Mutating an antibody Fv against an ArsR-type helix-turn-helix protein

The surface this antibody covers combines an acidic stretch of helix, a few exposed leucines and two loops, one bearing lysines and the other a histidine. It belongs to an HTH arsR-type domain-containing protein from the Parcubacteria group. Every structure and outcome described here is a computed prediction, and binding has not been measured.

Target sequence: MQKLEKAFKALANTKRLQIIRFLLKNKGMSVGEIAEEIETSLKSTSKHLLTLYHAEFLEKDRVHGLTLYNLSGNLGDVERMAVNSIQKHKG

Starting Fv: VH: EVQLQESGPGLVKPSETLSLTCTVSGFSLSFFVFSWVRQPPGKGLEWLGVMWAEGRTEYNSVFKSRLTISKDNSKNQVSLKLSSVTAADTAVYYCARLYAYGLEFLYWGQGTLVTVSS VL: DIVLTQSPDSLAVSLGERATINCRASESLMNDGESALHWFQQKPGQPPKLLIYRNSNRASGIPDRFSGSGSRTDFTLTISSLQAEDVAVYYCHQNYYPPSTFGGGTKVEIK

Predicted complex (target, then binder):
């Protein structure tokens, strides 16, 4: 139940939903690239990414001095259902 | 708003060094990946090299011996130097900002024409 | 170096008709289930503009009449209903393996 609660809390934010949608189409995005897409400061974007990362929606790698984010390749059932719902959402 | 603008001399004599600057605005230079591409008049596009966020560069092997790409974060500038130029180096020169992973060329400058002529 | 061969070199198409541009790579561009093949539009006096990235993804602001398809070595850019503003030179581009290379271009005109 605690893992499930963390997942839903991580998704209860419009900017974090936008991040997931962006990463569904785009692999290896930096905090700067994500911040531009969601039109939010680097600081706020970093906090959103940390929240999603700790809820196990994201993976990250260090490449040439940048941290690059991806959707996790090993999403649990709840996380997969949520991501699928975001992918199908119009608007 | 993301903007890139190339600048430099329009005319360079053969055997001299071509030197260009790309000035960026709307973002912090230190967090992004850049590339230089050129286009000889009436011809296709030629990739010159990439500048990674941490400052490491990779060059097209055709140009590697003559080419230096550098950046100055305090001036928001990425620079290109191409030494020992000939008429074959006459082209429109573009700077571009790339996505860090896929290296897609999303944002381009307007380009600047450099003519190599005696 | 990966060579990209575009065909045709030029193409004249009536307004509202379909334009088809081909790009063939000298080796497979497949990377992690997607092809590292991109399409650019360039109008006279302007920088190239990204149309399609990774074979089939439209860049932001690109109309649905532009689509990309293909796999591995054979790729196609399709303009389903040519508009007057689509008159341009179109380039395919790969960044699968350095050096990054471009096709020779295809000029599209109104018939």
């Amino acid at each position: 139940m605690q893992k499930l609660e963390k997942a839903f809390k991580a998704l209860a934010n419009t900017k974090r939903l936008q991040i997931i949608r962006f990463l569904l189409k785009n692999k290896g995005m930096s905090v700067g690239e994500i911040a531009e897409e969601i039109e939010t400061s680097l600081k706020s974007t970093s906090k959103h990414l940390l929240t999603l990362y700790h809820a196990e929606f994201l993976e990250k790698d260090r490449v040439h001095g940048l941290t690059l984010y991806n959707l996790s390749g090993n999403l649990g059932d709840v996380e997969r259902m949520a991501v699928n719902s975001i992918q199908k959402h119009k608007g | 708003e993301v903007q890139l603008q190339e600048s430099g001399p329009g005319l360079v004599k053969p055997s001299e060094t071509l030197s260009l600057t790309c000035t960026v605005s709307g973002f912090s230079l230190s967090f992004f990946v850049f590339s230089w591409v050129r286009q000889p008049p009436g011809k296709g596009l030629e990739w010159l090299g990439v500048m990674w966020a941490e400052g490491r560069t990779e060059y097209n092997s055709v140009f590697k011996s003559r080419l230096t790409i550098s950046k100055d974060n305090s001036k928001n500038q990425v620079s290109l130097k191409l030494s020992s130029v000939t008429a074959a180096d006459t082209a429109v020169y573009y700077c571009a900002r790339l996505y860090a992973y896929g290296l897609e060329f999303l944002y381009w400058g307007q380009g600047t024409l450099v003519t190599v002529s005696s | 170096d990966i060579v990209l061969t575009q065909s045709p070199d030029s193409l004249a198409v009536s307004l509202g008709e379909r334009a088809t541009i081909n790009c063939r790579a000298s080796e497979s561009l497949m990377n992690d289930g997607e092809s590292a093949l991109h399409w650019f539009q360039q109008k006279p006096g302007q920088p190239p503009k990204l149309l399609i990235y990774r074979n089939s993804n439209r860049a932001s602001g690109i109309p649905d009449r532009f689509s990309g398809s293909g796999s591995r070595t054979d790729f196609t850019l399709t303009i389903s209903s040519l508009q007057a503003e689509d008159v341009a030179v179109y380039y395919c581009h790969q960044n699968y393996y350095p050096p990054s290379t471009f096709g020779g271009g295809t000029k599209v005109e109104i018939k």

Residues are numbered sequentially along each chain, not by an antibody scheme, and binder residues are marked VH or VL. Each design is made from and compared with the working design, the best so far, which at first is the starting Fv.

The first design combines VH F31L, VH Y107A and VL D32W, and it ranks far lower. Originally, VH F31 rests against target L42, VH Y107 grazes target E36, and VL D32 forms a salt bridge with target K27. Tryptophan cannot replace that charge pair, but the variant has no reliable placement, so the cause is uncertain.

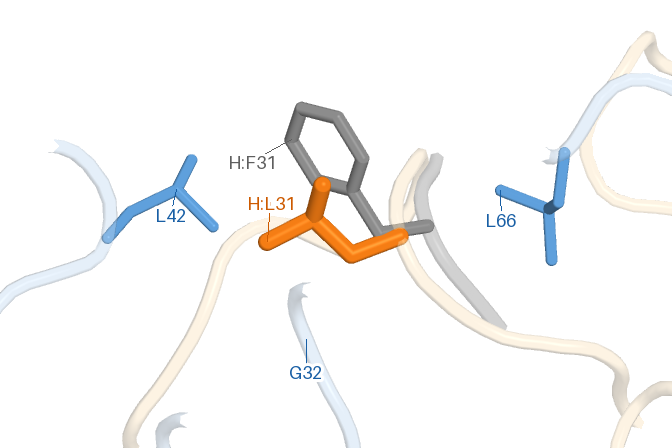
VH F31L is shown near target G32, L42 and L66, with the old side chain gray, the new one orange and target residues blue. Only one of the repeated predictions is pictured each time, with dashes for its possible hydrogen bonds; the text goes by what most predictions agree on, which may be fewer bonds.

With VH A53L, E54G and Y99M, the Fv ranks far lower than the start. The original side chains meet target L66, H64 and the M29/E33 pair, respectively. All these contact sites change at once, and the variant's position is too uncertain to show which matters.

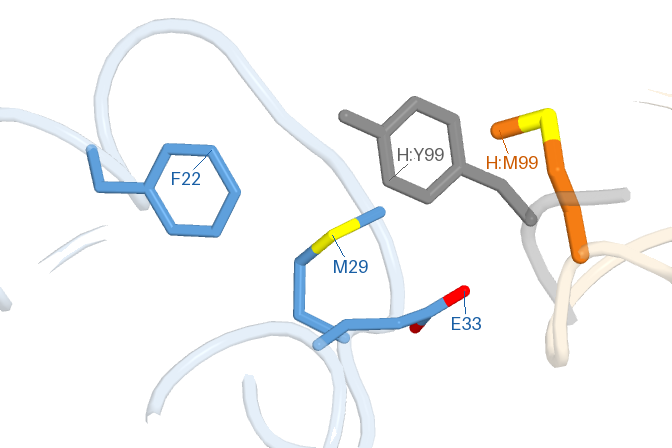
VH Y99M is shown with target F22, M29 and E33.

Pairing VH W52Y with Y99R ranks far higher and gives a new working design. VH Y52 keeps an aromatic ring against target H64. VH R99 only brushes target E33, whereas the tyrosine lay against both M29 and E33. Elsewhere, VH F27 gains target L42 and VH F32 loses target E33. A smaller ring may suit the histidine, or a positive charge the acidic helix, but neither mutation is tested alone.

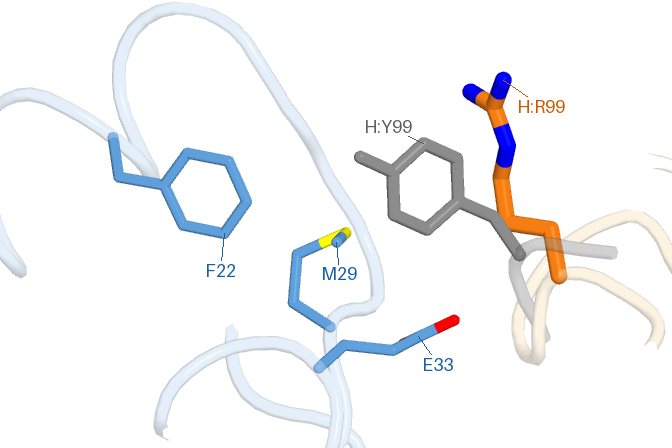
VH Y99R appears beside target F22, M29 and E33.

Next come VH R56L and Y101F, which together rank far lower. VH position 56 has no stable target contact before or after, and VH F101 covers target K27, G28 and L68 as the tyrosine did. VH A100 even gains a backbone hydrogen bond to target H64. These contacts do not explain the drop.

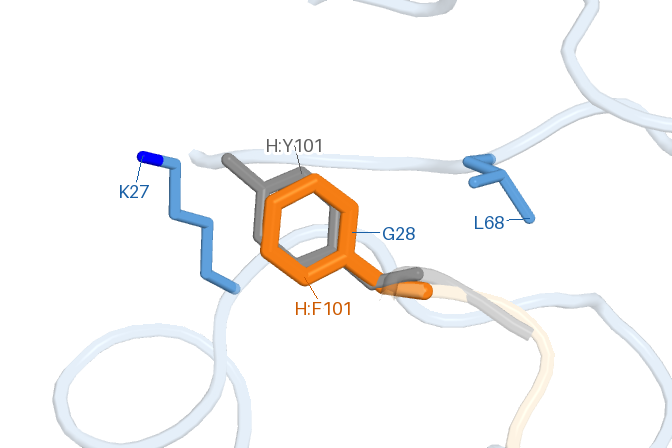
VH Y101F is drawn with target K27, G28 and L68.

A design carrying VH F31Y, VH Y101R and VL Y96K ranks higher, and all three are kept. VH Y31 holds target L42 but loses the phenylalanine's contact with target V31, while VL position 96 stays out of the interface. VH R101 lies against the same target K27, G28 and L68, suggesting that arginine's long side chain can stand in for a ring.

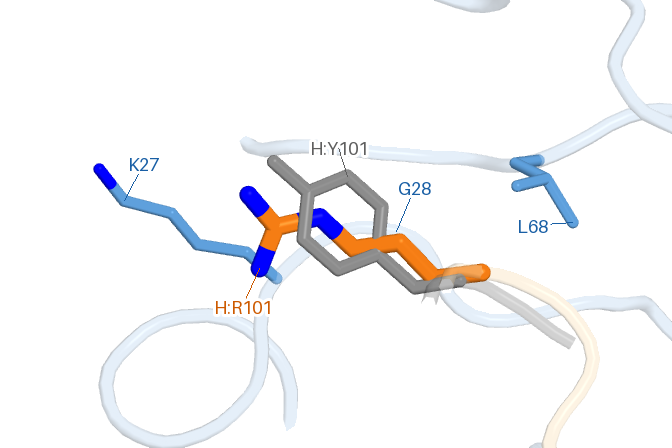
VH Y101R is drawn with target K27, G28 and L68.

Adding VH S30A and E54D ranks higher again, making this the working design. In CDR-H2, the glutamate only skimmed target H64 and G65, whereas the shorter aspartate settles against G65. VH position 30 makes no lasting contact either way, and VH Y31 gains target V31. A closer fit to the target loop is plausible, though either mutation could contribute.

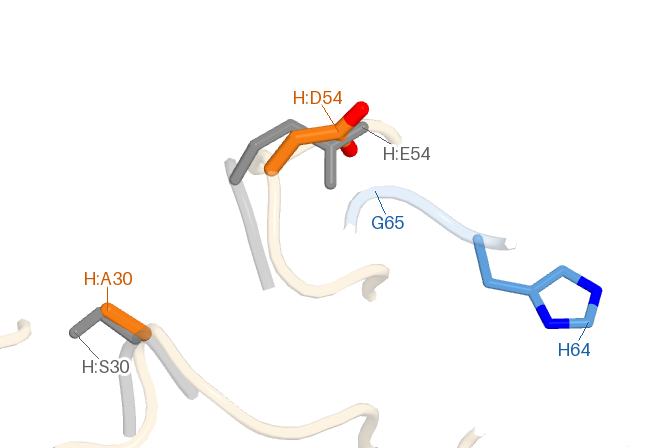
VH E54D and S30A are shown with target H64 and G65.

VH V33I with VL N95S leaves the ranking about the same, so neither is kept. Isoleucine's extra carbon turns a glancing approach to target H64 and L66 into fuller contact, while VL position 95 remains uninvolved. More contact does not necessarily mean a better design.

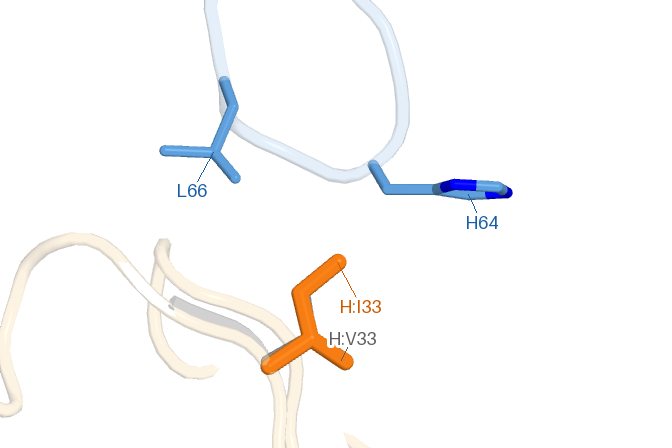
VH V33I appears with target H64 and L66.

The combination of VH R56F and R99S ranks lower. VH F56 leans on target H64, which the arginine only grazed, and VH D54 gains a backbone hydrogen bond there. However, VH A100 loses its own bond to that histidine, VH Y31 loses target V31, and VH R101 loses target L68. VH S99 still brushes target E33, but without a complementary charge.

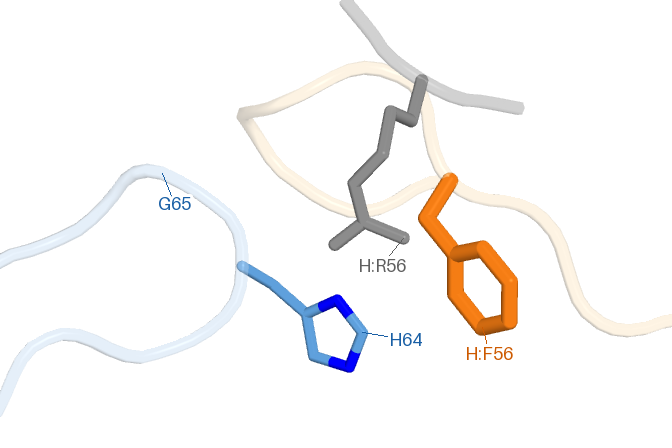
VH R56F is shown beside target H64 and G65.

Mutations VH F27W, S28G and L103F yield a design that ranks far lower. Where VH F27 skimmed target E36, tryptophan spreads over target A35, E36, E39, T40 and S41. VH G28 gives up a light touch on target L42, and VH F103 retains target H64. The larger footprint may come at CDR-H3's expense, since VH A100 loses its hydrogen bond to target H64 and VH R101 loses target L68.

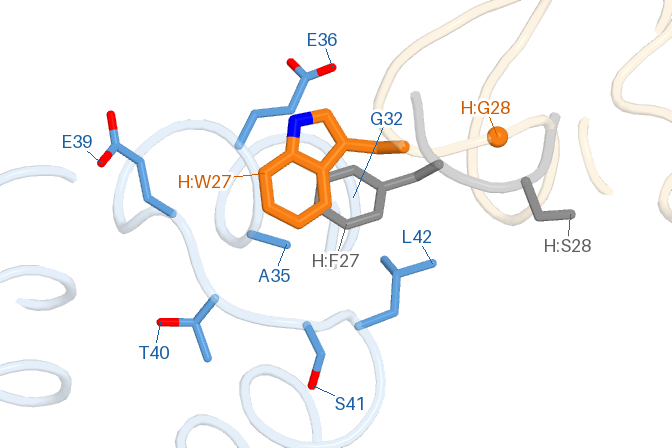
VH F27W and S28G are drawn with target residues including A35, E36 and E39 through L42.

With VH S28L, VH L106Q and VL E34D, the design ranks higher and becomes the working design. In CDR-H1, serine hardly reached target L42, but leucine makes a hydrophobic contact with it. The other two positions have no consistent target contact before or after, so VH L28 is the most visible explanation, though this design does not isolate it.

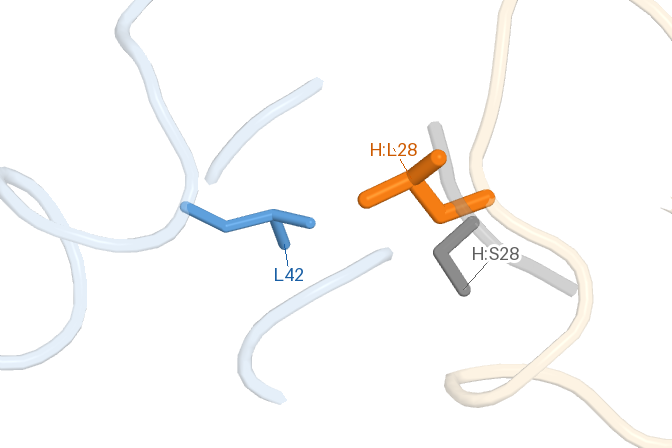
VH S28L is shown next to target L42.

VH F32G together with Y52W ranks far lower, and the variant cannot be placed with confidence. Glycine removes the ring that covered target G32 and E36, where the target's own glycine leaves room on the helix. Tryptophan restores the bulkier starting residue opposite target H64. Either change could be costly.

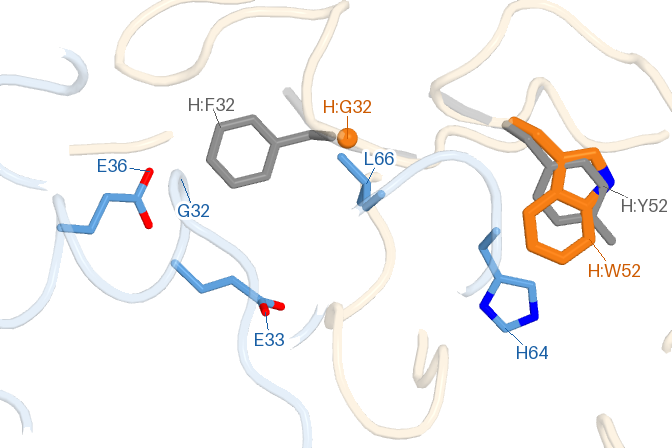
VH F32G and Y52W, laid onto the earlier design's pose, are shown with target G32, E33, E36, H64 and L66.

Introducing VH Y31L, Y52L and R97K also ranks far lower, with no dependable pose. The leucines replace rings that met target V31 and L42 on one side and target H64 on the other. Lysine keeps the charge of VH R97, but may not reproduce the geometry of its salt bridge with target E36.

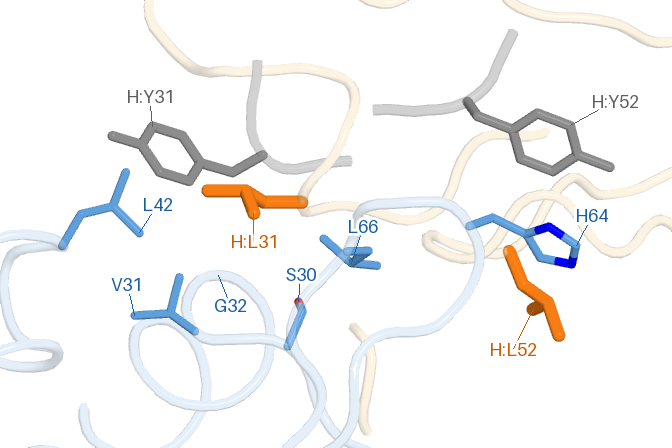
VH Y31L and Y52L appear with target residues including V31, L42 and H64.

The design with VH F27R, A53Y and R99Y ranks far lower, and its pose shifts. VH R27 gains a salt bridge with target E36, and VH Y99 presses against target E33. VH A53 had a backbone hydrogen bond with target H64 and lay against G65 and L66; the tyrosine instead meets target S30, V31, G32 and L66. VH Y31 gains helix contacts as VH F32 loses them, and VH L28 leaves target L42. The bulk of VH Y53 may force this rearrangement.

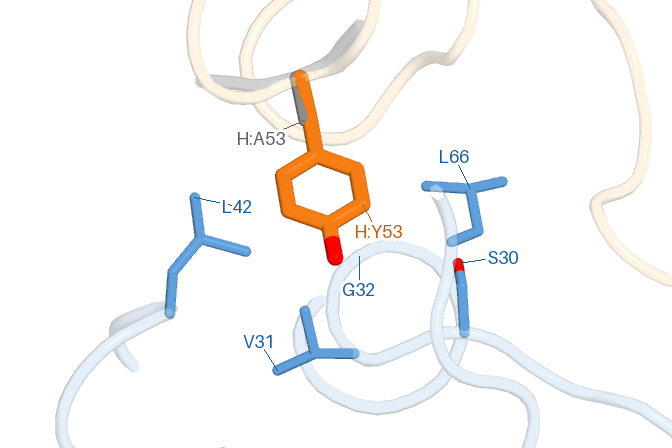
VH A53Y is shown with target S30, V31, G32, L42 and L66, with the old binder laid onto the new pose.

Two arginines, VH Y31R and A53R, rank far lower as a pair. They put long, charged side chains where the working design meets hydrophobic target V31, L42 and L66. That is probably a poor match, although no trustworthy pose emerges to confirm it.

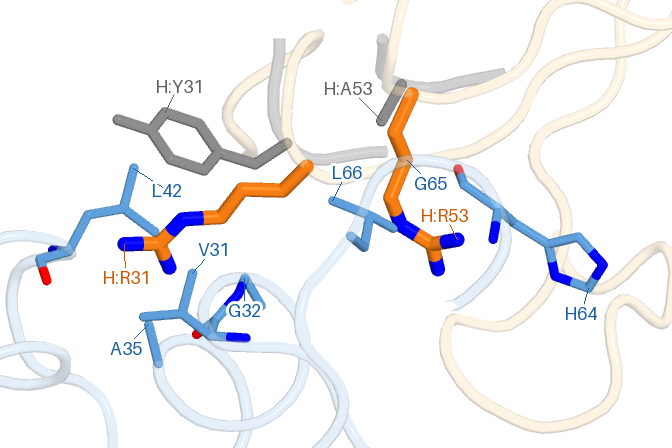
VH Y31R and A53R, laid onto the earlier design's pose, appear with target residues including V31, L42, H64 and L66.

Changing CDR-H2 through VH A53F, D54Q and R56I gives a design that ranks far lower. The old residues sit along target H64, G65 and L66, and the new contacts cannot be assigned reliably. As with leucine, tyrosine and arginine at VH position 53, phenylalanine may be too large to let the backbones approach.

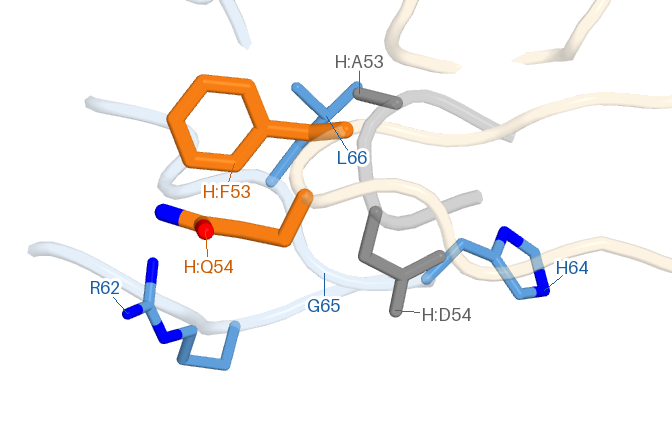
VH A53F and D54Q are drawn with target R62, H64, G65 and L66.

VH F32K plus R101I ranks far lower and leaves the pose unresolved. Lysine might seem suited to the acidic helix, but it removes the flat ring covering target G32 and E36. Branched isoleucine may also lack arginine's reach across target K27, G28 and L68.

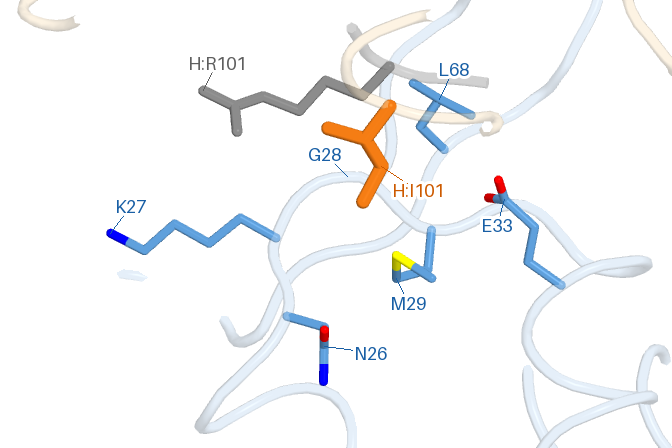
VH R101I, laid onto the earlier design's pose, is shown with target residues including K27, G28 and L68.

When VH L28S accompanies V33I, the design ranks lower. Serine again only grazes target L42. VH I33 contacts target L66, while VH A53 loses target G65 and its backbone bond with target H64. Because VH V33I was part of a neutral pair earlier, this result supports a contribution from VH L28.

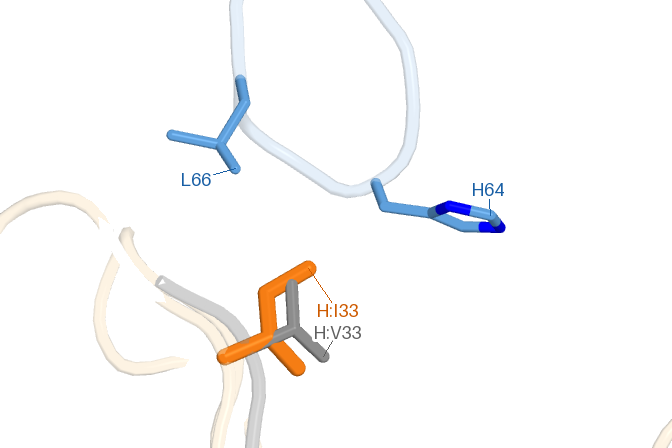
VH V33I is drawn beside target H64 and L66.

Combining VH Y52M with L103Y ranks far lower. Methionine still meets target H64, but VH Y103 scarcely reaches the histidine that the leucine lay against. Although VH D54 gains contact with target H64, VH A53 and A100 both lose their hydrogen bonds to it, suggesting a disturbed fit around this residue.

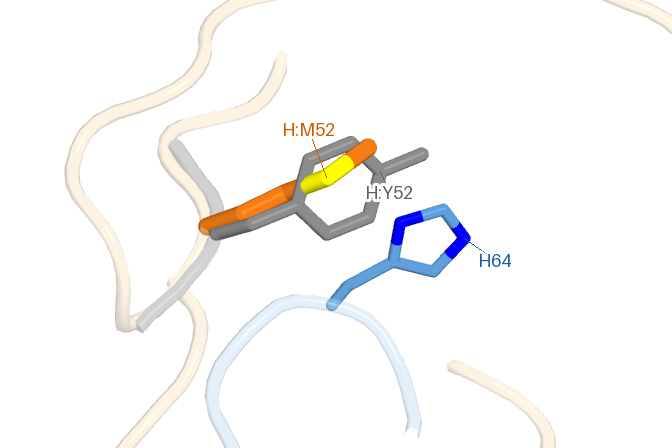
VH Y52M is shown with target H64.

The best design overall is the working design that emerged from VH S28L, VH L106Q and VL E34D. It also carries VH S30A, F31Y, W52Y, E54D, Y99R and Y101R, plus VL Y96K. It ranks far higher than the start, and its interface is predicted with confidence.

Final Fv: VH: EVQLQESGPGLVKPSETLSLTCTVSGFLLAYFVFSWVRQPPGKGLEWLGVMYADGRTEYNSVFKSRLTISKDNSKNQVSLKLSSVTAADTAVYYCARLRARGLEFQYWGQGTLVTVSS VL: DIVLTQSPDSLAVSLGERATINCRASESLMNDGDSALHWFQQKPGQPPKLLIYRNSNRASGIPDRFSGSGSRTDFTLTISSLQAEDVAVYYCHQNKYPPSTFGGGTKVEIK

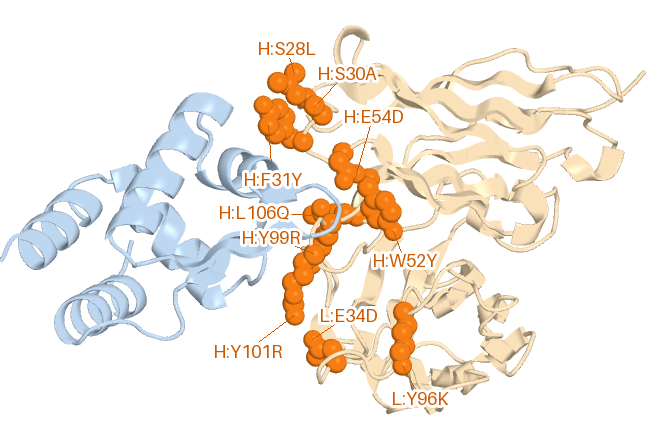
The whole final complex is shown with the target pale blue, the binder pale orange and side chains that differ from the start as orange spheres.

The predictions favor an interface carried by VH. Against the target's helices, they favor leucine at VH 28 for target L42, an aromatic ring at VH 31 for target V31 and L42, another at VH 32 over target G32 and E36, and VH R97 paired with target E36. Around target H64, they favor VH Y52 and L103, backbone hydrogen bonds from VH A53 and A100, and a short VH D54 beside target G65. Arginine suits VH 101, across target K27, G28 and L68, and may help at VH 99, near target E33.

Since the mutations come in groups, these preferences are inferences. The predictions argue against enlarging VH A53, removing the rings at VH 31, 32 or 52, and gaining new contacts at the cost of the existing backbone hydrogen bonds to target H64.